Editing an antibody against a neurobeachin PH domain

The starting design is an antibody Fv, made of heavy-chain (HC) and light-chain (LC) variable domains, and the prediction finds no settled place for it on its target. That target is the BEACH-type PH domain of a putative neurobeachin homolog from Caenorhabditis briggsae.

Starting design: VH: QVQLVQSGAEVKKPGASVKVSCKAFGYDFTSYDMHWVRQAPGQGLEWVGWISPGNGKTNYAQKFQGRVTMTRDTSISTAYMELSRLRSDDTAVYYCARFNKHSYSFNIWGQGTMVTVSS VL: DIQMTQSPSSVSASVGDRVTIACRASESVSSYLNWYQQRPGKAPQLLIYAAAILRSGVPSRFSGSGSGTDFTLTINSLQPEDFATYYCQQQSPSSSTFGGGTKLEIK

Target: PSSQSACFSTAAKLIVPGVVVPGTLSVTASDLFFDANESDPNYKKQCAQVLRYCEALHARWNLQEIRAIFLRRYLLQNTALEMFLASRTAIMFAFDSEDTVRKVVYQLP

Every structure and effect described here comes from a computed model of the complex, not from measurement. Numbering runs sequentially along each chain, and residues marked HC or LC are the antibody's.

Is the combination of HC asparagine 100 to tyrosine, HC histidine 102 to glutamate and LC serine 31 to asparagine deleterious to binding? Yes, it is predicted to be deleterious. The HC edits lie in CDR-H3 and the LC edit in CDR-L1. Neither this variant nor the start docks reliably, so contacts cannot explain the drop.

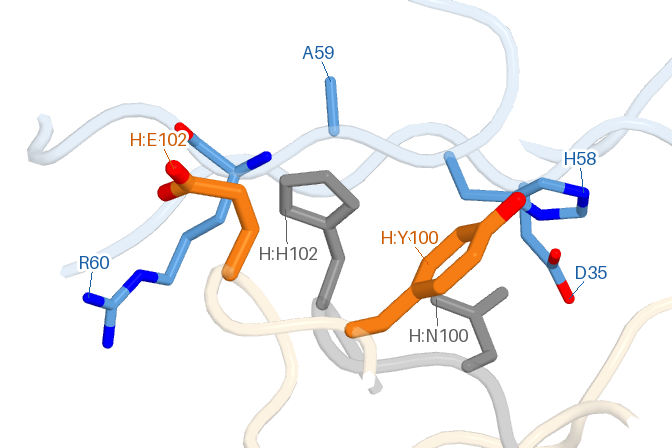
HC histidine 102 to glutamate and asparagine 100 to tyrosine, with old side chains gray, new ones orange, and target Asp35, His58, Ala59 and Arg60 blue. Dashes in these pictures mark polar contacts in a single prediction; the description keeps to bonds found in a majority of the models.

Does the LC tyrosine 32 to aspartate variant enhance binding? Yes, it greatly enhances predicted binding. The antibody now takes a definite position, with this CDR-L1 aspartate forming a salt bridge to target Arg60. Replacing a neutral ring with a small acid probably supplies an anchoring charge pair. This becomes the best design so far.

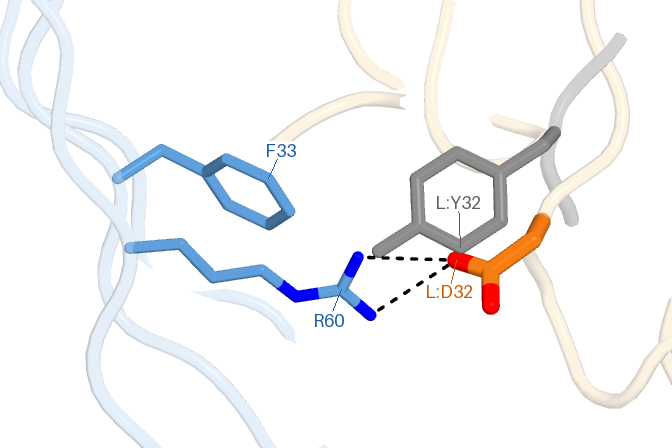
LC tyrosine 32 to aspartate, with target Phe33 and Arg60.

Should you expect HC histidine 102 to tyrosine with LC alanine 50 to tyrosine to leave binding intact, or change it? Expect a change for the worse. HC Tyr102 loses histidine's hydrogen bond to the backbone of target His58. In CDR-L2, LC Tyr50 touches target Thr28 as well as Phe33. New bonds form elsewhere, but the salt bridge to target Arg60 and hydrogen bonds to target Asp35 disappear, suggesting that the added bulk shifts the antibody. Neither edit is kept.

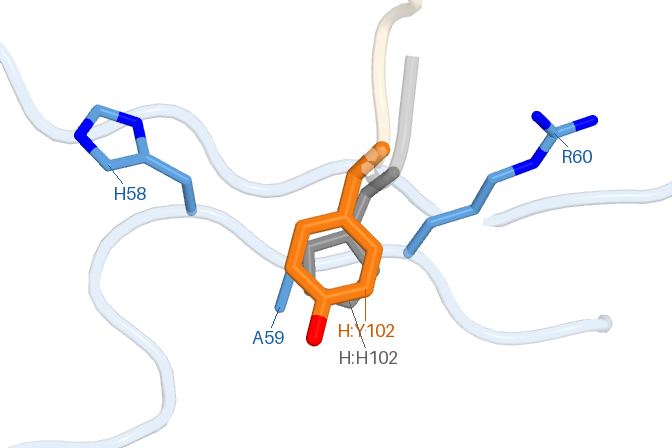
HC histidine 102 to tyrosine, with target His58, Ala59 and Arg60.

Is binding increased, decreased or unchanged by LC isoleucine 53 to tyrosine? It is sharply decreased in the prediction. The CDR-L2 isoleucine nestles against target Cys7, Ser26, Thr28 and Phe33, whereas the tyrosine variant has no dependable placement. The ring is probably too large for this patch, and isoleucine stays.

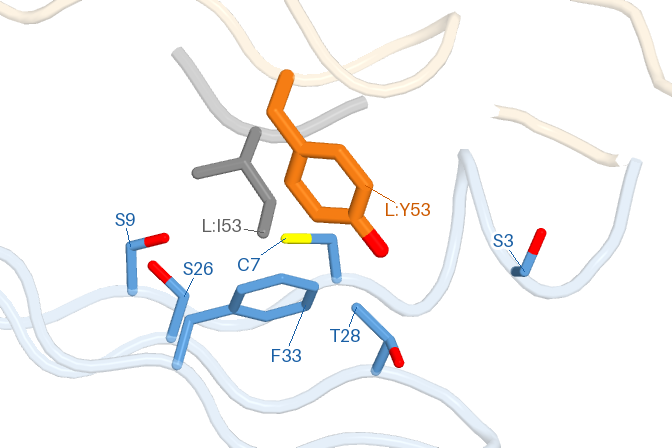
LC isoleucine 53 to tyrosine, with target residues including Cys7, Ser26, Thr28 and Phe33.

Does LC tyrosine 49 to lysine with LC alanine 52 to lysine improve binding, or is it a liability? It is a severe predicted liability. The framework residue LC Tyr49 rests on target Phe33 and hydrogen-bonds to Asp35, while LC Ala52 in CDR-L2 grazes target Ser5 and Cys7. With the lysines, docking becomes uncertain. Long, charged chains may fit poorly here, though neither edit can be singled out.

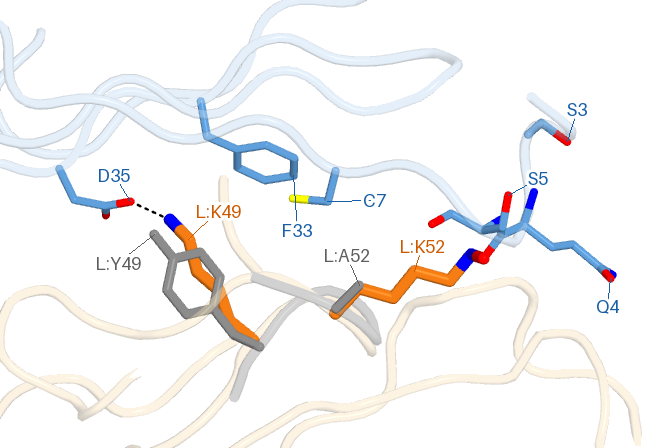
LC tyrosine 49 and alanine 52 to lysine, with target residues including Ser5, Cys7, Phe33 and Asp35.

Is HC histidine 102 to asparagine with LC alanine 52 to valine a gain-of-affinity pair? No, it reduces predicted affinity. HC Asn102 keeps the hydrogen bond to the backbone of target His58 but loses its packing and backbone bond with target Arg60. LC Val52 presses more closely on target Ser5 and Cys7, while LC Ile53 loses touch with that cysteine. The valine may crowd its neighbour, and the pair is dropped.

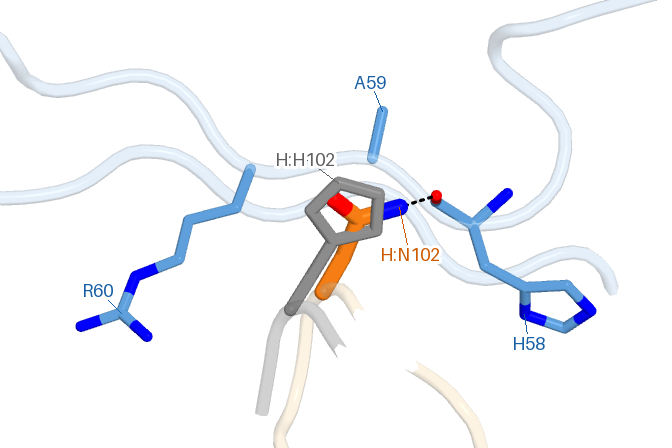
HC histidine 102 to asparagine, with target His58, Ala59 and Arg60.

Does a variant with HC aspartate 28 to phenylalanine, HC lysine 57 to glutamate and HC histidine 102 to asparagine enhance binding? Yes, it enhances modelled binding. In CDR-H1, HC Phe28 gives up a salt bridge to target Arg52 but lies against both Arg52 and Ala48, a helical surface that may suit a hydrophobic ring. HC position 57, in CDR-H2, makes no lasting contact either way. HC Asn102 preserves histidine's contacts, and HC Asn100 gains packing against target His58. The credit cannot be divided, and all three edits carry forward.

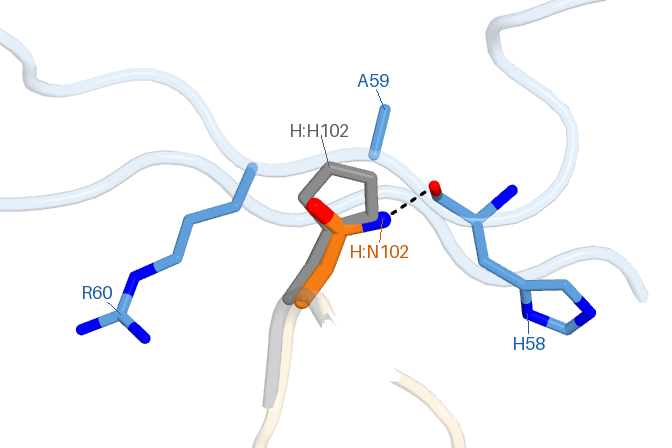
HC histidine 102 to asparagine, with target His58, Ala59 and Arg60.

Should you expect HC arginine 98 to tyrosine, HC asparagine 102 to valine and LC serine 56 to glutamine to leave binding intact? No, expect it to be much worse. The antibody loses its defined position. Tyrosine cannot reproduce the salt bridge from HC Arg98, in CDR-H3, to target Glu38, and valine cannot make asparagine's side-chain hydrogen bond. These seem likelier causes than the loss of LC Ser56, which only brushes target Thr24 and Asn37 from CDR-L2.

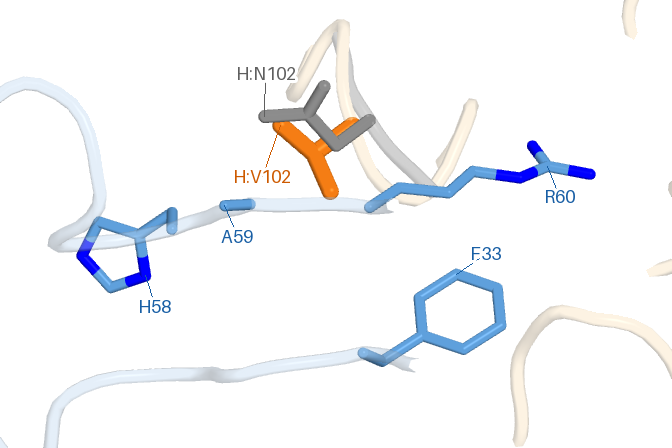
HC asparagine 102 to valine, with target Phe33, His58, Ala59 and Arg60.

Is binding increased, decreased or unchanged by LC valine 29 to isoleucine? It is essentially unchanged in the model. Neither side chain at this CDR-L1 position steadily touches the target. LC Tyr49 picks up contact with target Phe33 to no evident benefit, so valine stays.

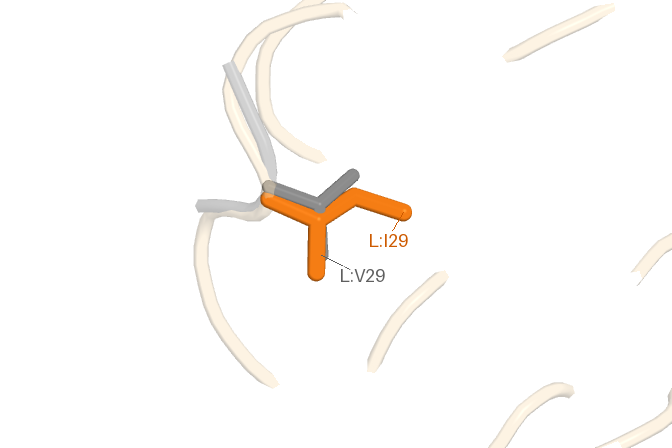
LC valine 29 to isoleucine, with no target residue near enough to draw.

Does LC aspartate 32 to glutamate with LC alanine 52 to phenylalanine improve binding, or is it a liability? It is a large predicted liability. LC Glu32 still pairs with target Arg60, and LC Phe52 only skims target Cys7. However, HC Asn102 loses its packing and backbone bond with target Arg60, and HC Asn100 switches its hydrogen bond from target Asp35 to His58. Either larger side chain could be displacing CDR-H3, so preserving the charge pair is not enough.

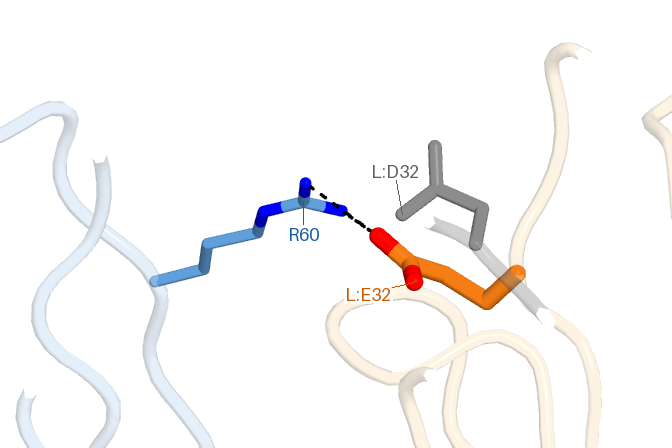
LC aspartate 32 to glutamate, with target Arg60.

Do HC phenylalanine 28 to tyrosine, HC arginine 98 to lysine and HC asparagine 102 to glutamate bring a gain of affinity? No, they greatly reduce computed affinity. No convincing complex remains. The edits alter the partners of target Arg52, Glu38 and His58 at once. The first two are conservative, while the glutamate may be repelled by nearby target Asp35, but any of them could contribute.

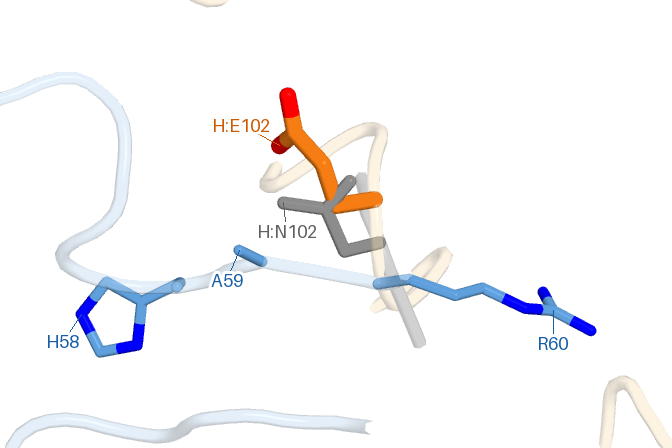
HC asparagine 102 to glutamate, with target His58, Ala59 and Arg60.

Is HC phenylalanine 99 to leucine with LC serine 96 to glycine deleterious to binding? No, it is predicted to be advantageous. Neither position, in CDR-H3 and CDR-L3 respectively, holds a target contact before or after. Yet HC Asn102 takes over the hydrogen bond to target Asp35 from HC Asn100, bonds to the backbone of target Ala59 instead of His58, and stops packing against Arg60. The smaller residues may let the loops settle differently. Both edits join the best design so far.

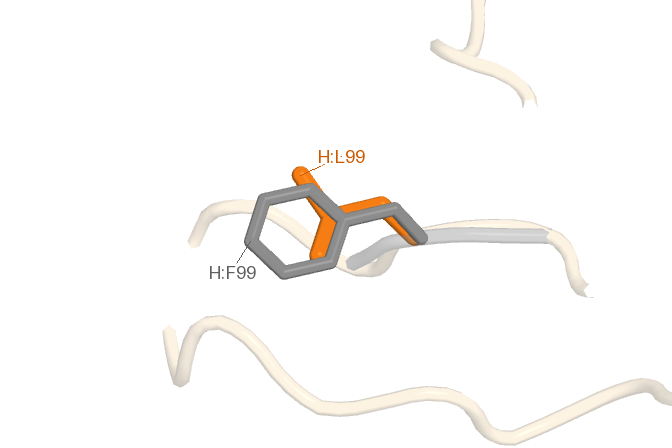
HC phenylalanine 99 to leucine, with no target residue near enough to draw.

Does HC asparagine 102 to valine, on its own, enhance binding? No, it reduces predicted binding. Valine sits against target Phe33, His58, Ala59 and Arg60, but the hydrogen bonds from this position to target Asp35, Ala59 and Arg60 are gone. HC Phe28 also slips off target Ala48 and Leu51. Although HC Asn100 regains target Asp35, packing apparently cannot replace the polar contacts, and asparagine stays.

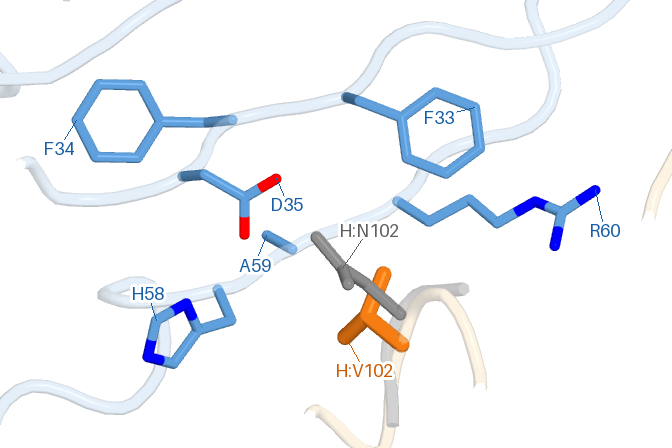
HC asparagine 102 to valine, with target residues including Phe33, Asp35, His58, Ala59 and Arg60.

Should you expect HC phenylalanine 28 to aspartate, HC asparagine 102 to histidine and LC aspartate 32 to tyrosine to leave binding intact, or change it? Expect a large change for the worse. All three restore starting residues. HC Asp28 recovers its salt bridge to target Arg52 but leaves Ala48 and Leu51. HC His102 bonds to target Asp35 but not to Ala59 or Arg60. LC Tyr32 offers target Arg60 a hydrogen bond and packing in place of a salt bridge, a likely cost given the earlier single edit there.

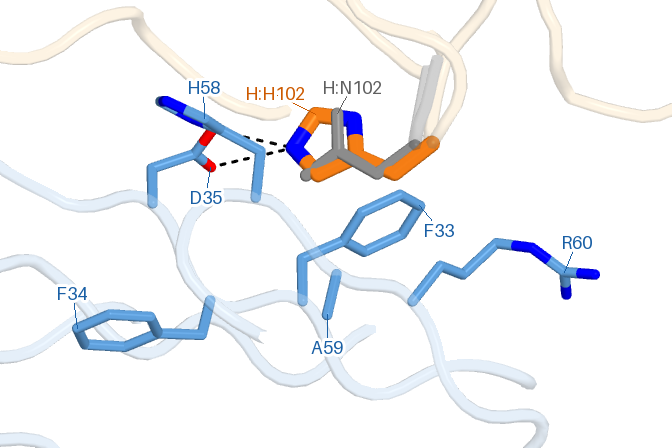
HC asparagine 102 to histidine, with target residues including Phe33, Asp35, His58, Ala59 and Arg60.

Is binding increased, decreased or unchanged by HC asparagine 102 to glutamate with LC isoleucine 53 to phenylalanine? Predicted binding is strongly decreased. The model can no longer place the antibody reliably. An acid replaces the hydrogen-bond donor to target Asp35, and a ring again replaces the isoleucine beside target Phe33. Repulsion and crowding are both plausible, and neither edit is kept.

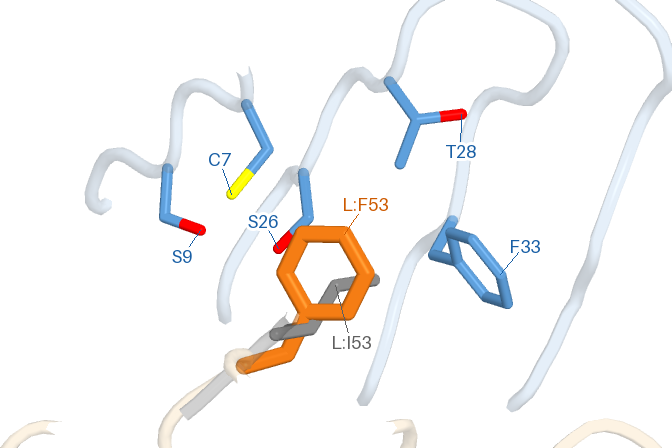
LC isoleucine 53 to phenylalanine, with target Cys7, Ser9, Ser26, Thr28 and Phe33.

Is HC asparagine 102 to histidine, on its own, a gain-of-affinity edit? No, predicted affinity is about the same. Histidine loses the bond to the backbone of target Ala59 but keeps the hydrogen bond to target Asp35 and the backbone bond to Arg60. This suggests that the triple reversion suffers mainly from its edits at HC 28 and LC 32. Asparagine is retained.

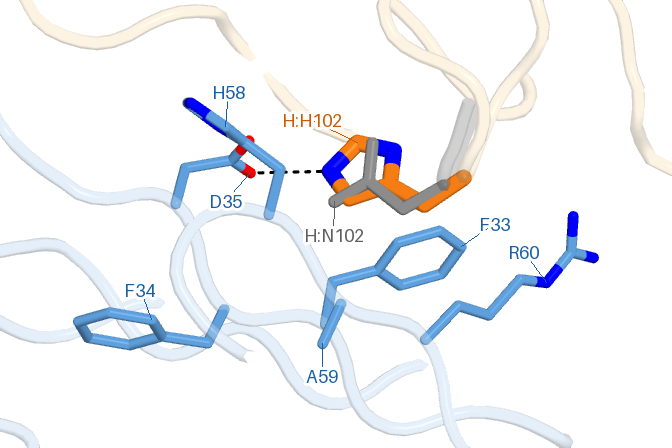
HC asparagine 102 to histidine, with target residues including Phe33, Asp35, His58, Ala59 and Arg60.

The best design overall carries HC Phe28, Glu57, Leu99 and Asn102 with LC Asp32 and Gly96. Its interface is confidently modelled, and it is predicted to bind far better than the start.

Final design: VH: QVQLVQSGAEVKKPGASVKVSCKAFGYFFTSYDMHWVRQAPGQGLEWVGWISPGNGETNYAQKFQGRVTMTRDTSISTAYMELSRLRSDDTAVYYCARLNKNSYSFNIWGQGTMVTVSS VL: DIQMTQSPSSVSASVGDRVTIACRASESVSSDLNWYQQRPGKAPQLLIYAAAILRSGVPSRFSGSGSGTDFTLTINSLQPEDFATYYCQQQSPSSGTFGGGTKLEIK

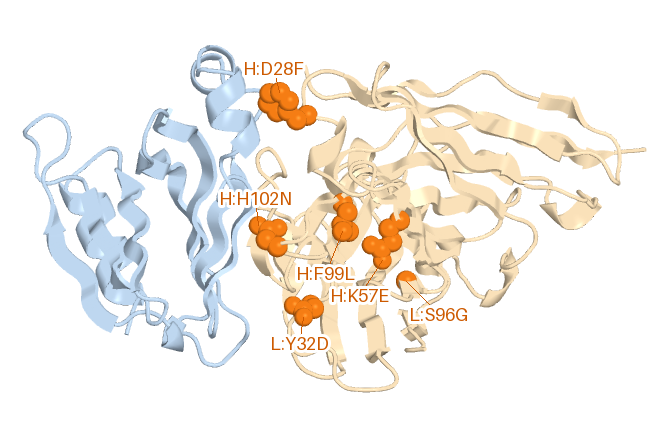
The whole final complex, with the target pale blue, the antibody pale orange and side chains that differ from the start as orange spheres.

Against this target, the predictions most clearly favor aspartate at LC 32, paired with target Arg60, and a compact hydrophobic isoleucine at LC 53, set against target Cys7, Ser26, Thr28 and Phe33. At HC 102 they favor asparagine or histidine, whose side chains can hydrogen-bond to target Asp35 while the backbone bonds to Arg60.

Other preferences rest on grouped edits and are less certain. They include phenylalanine at HC 28 on target Ala48, Leu51 and Arg52, arginine at HC 98 for target Glu38, tyrosine at LC 49 for target Asp35, and smaller residues at HC 99 and LC 96, away from direct contact.

The predictions argue against aromatic rings at LC 32 and LC 53 and against valine at HC 102. Glutamate or tyrosine at HC 102 and larger replacements for the alanines at LC 50 and LC 52 also appear only in poorer variants, though always alongside other edits.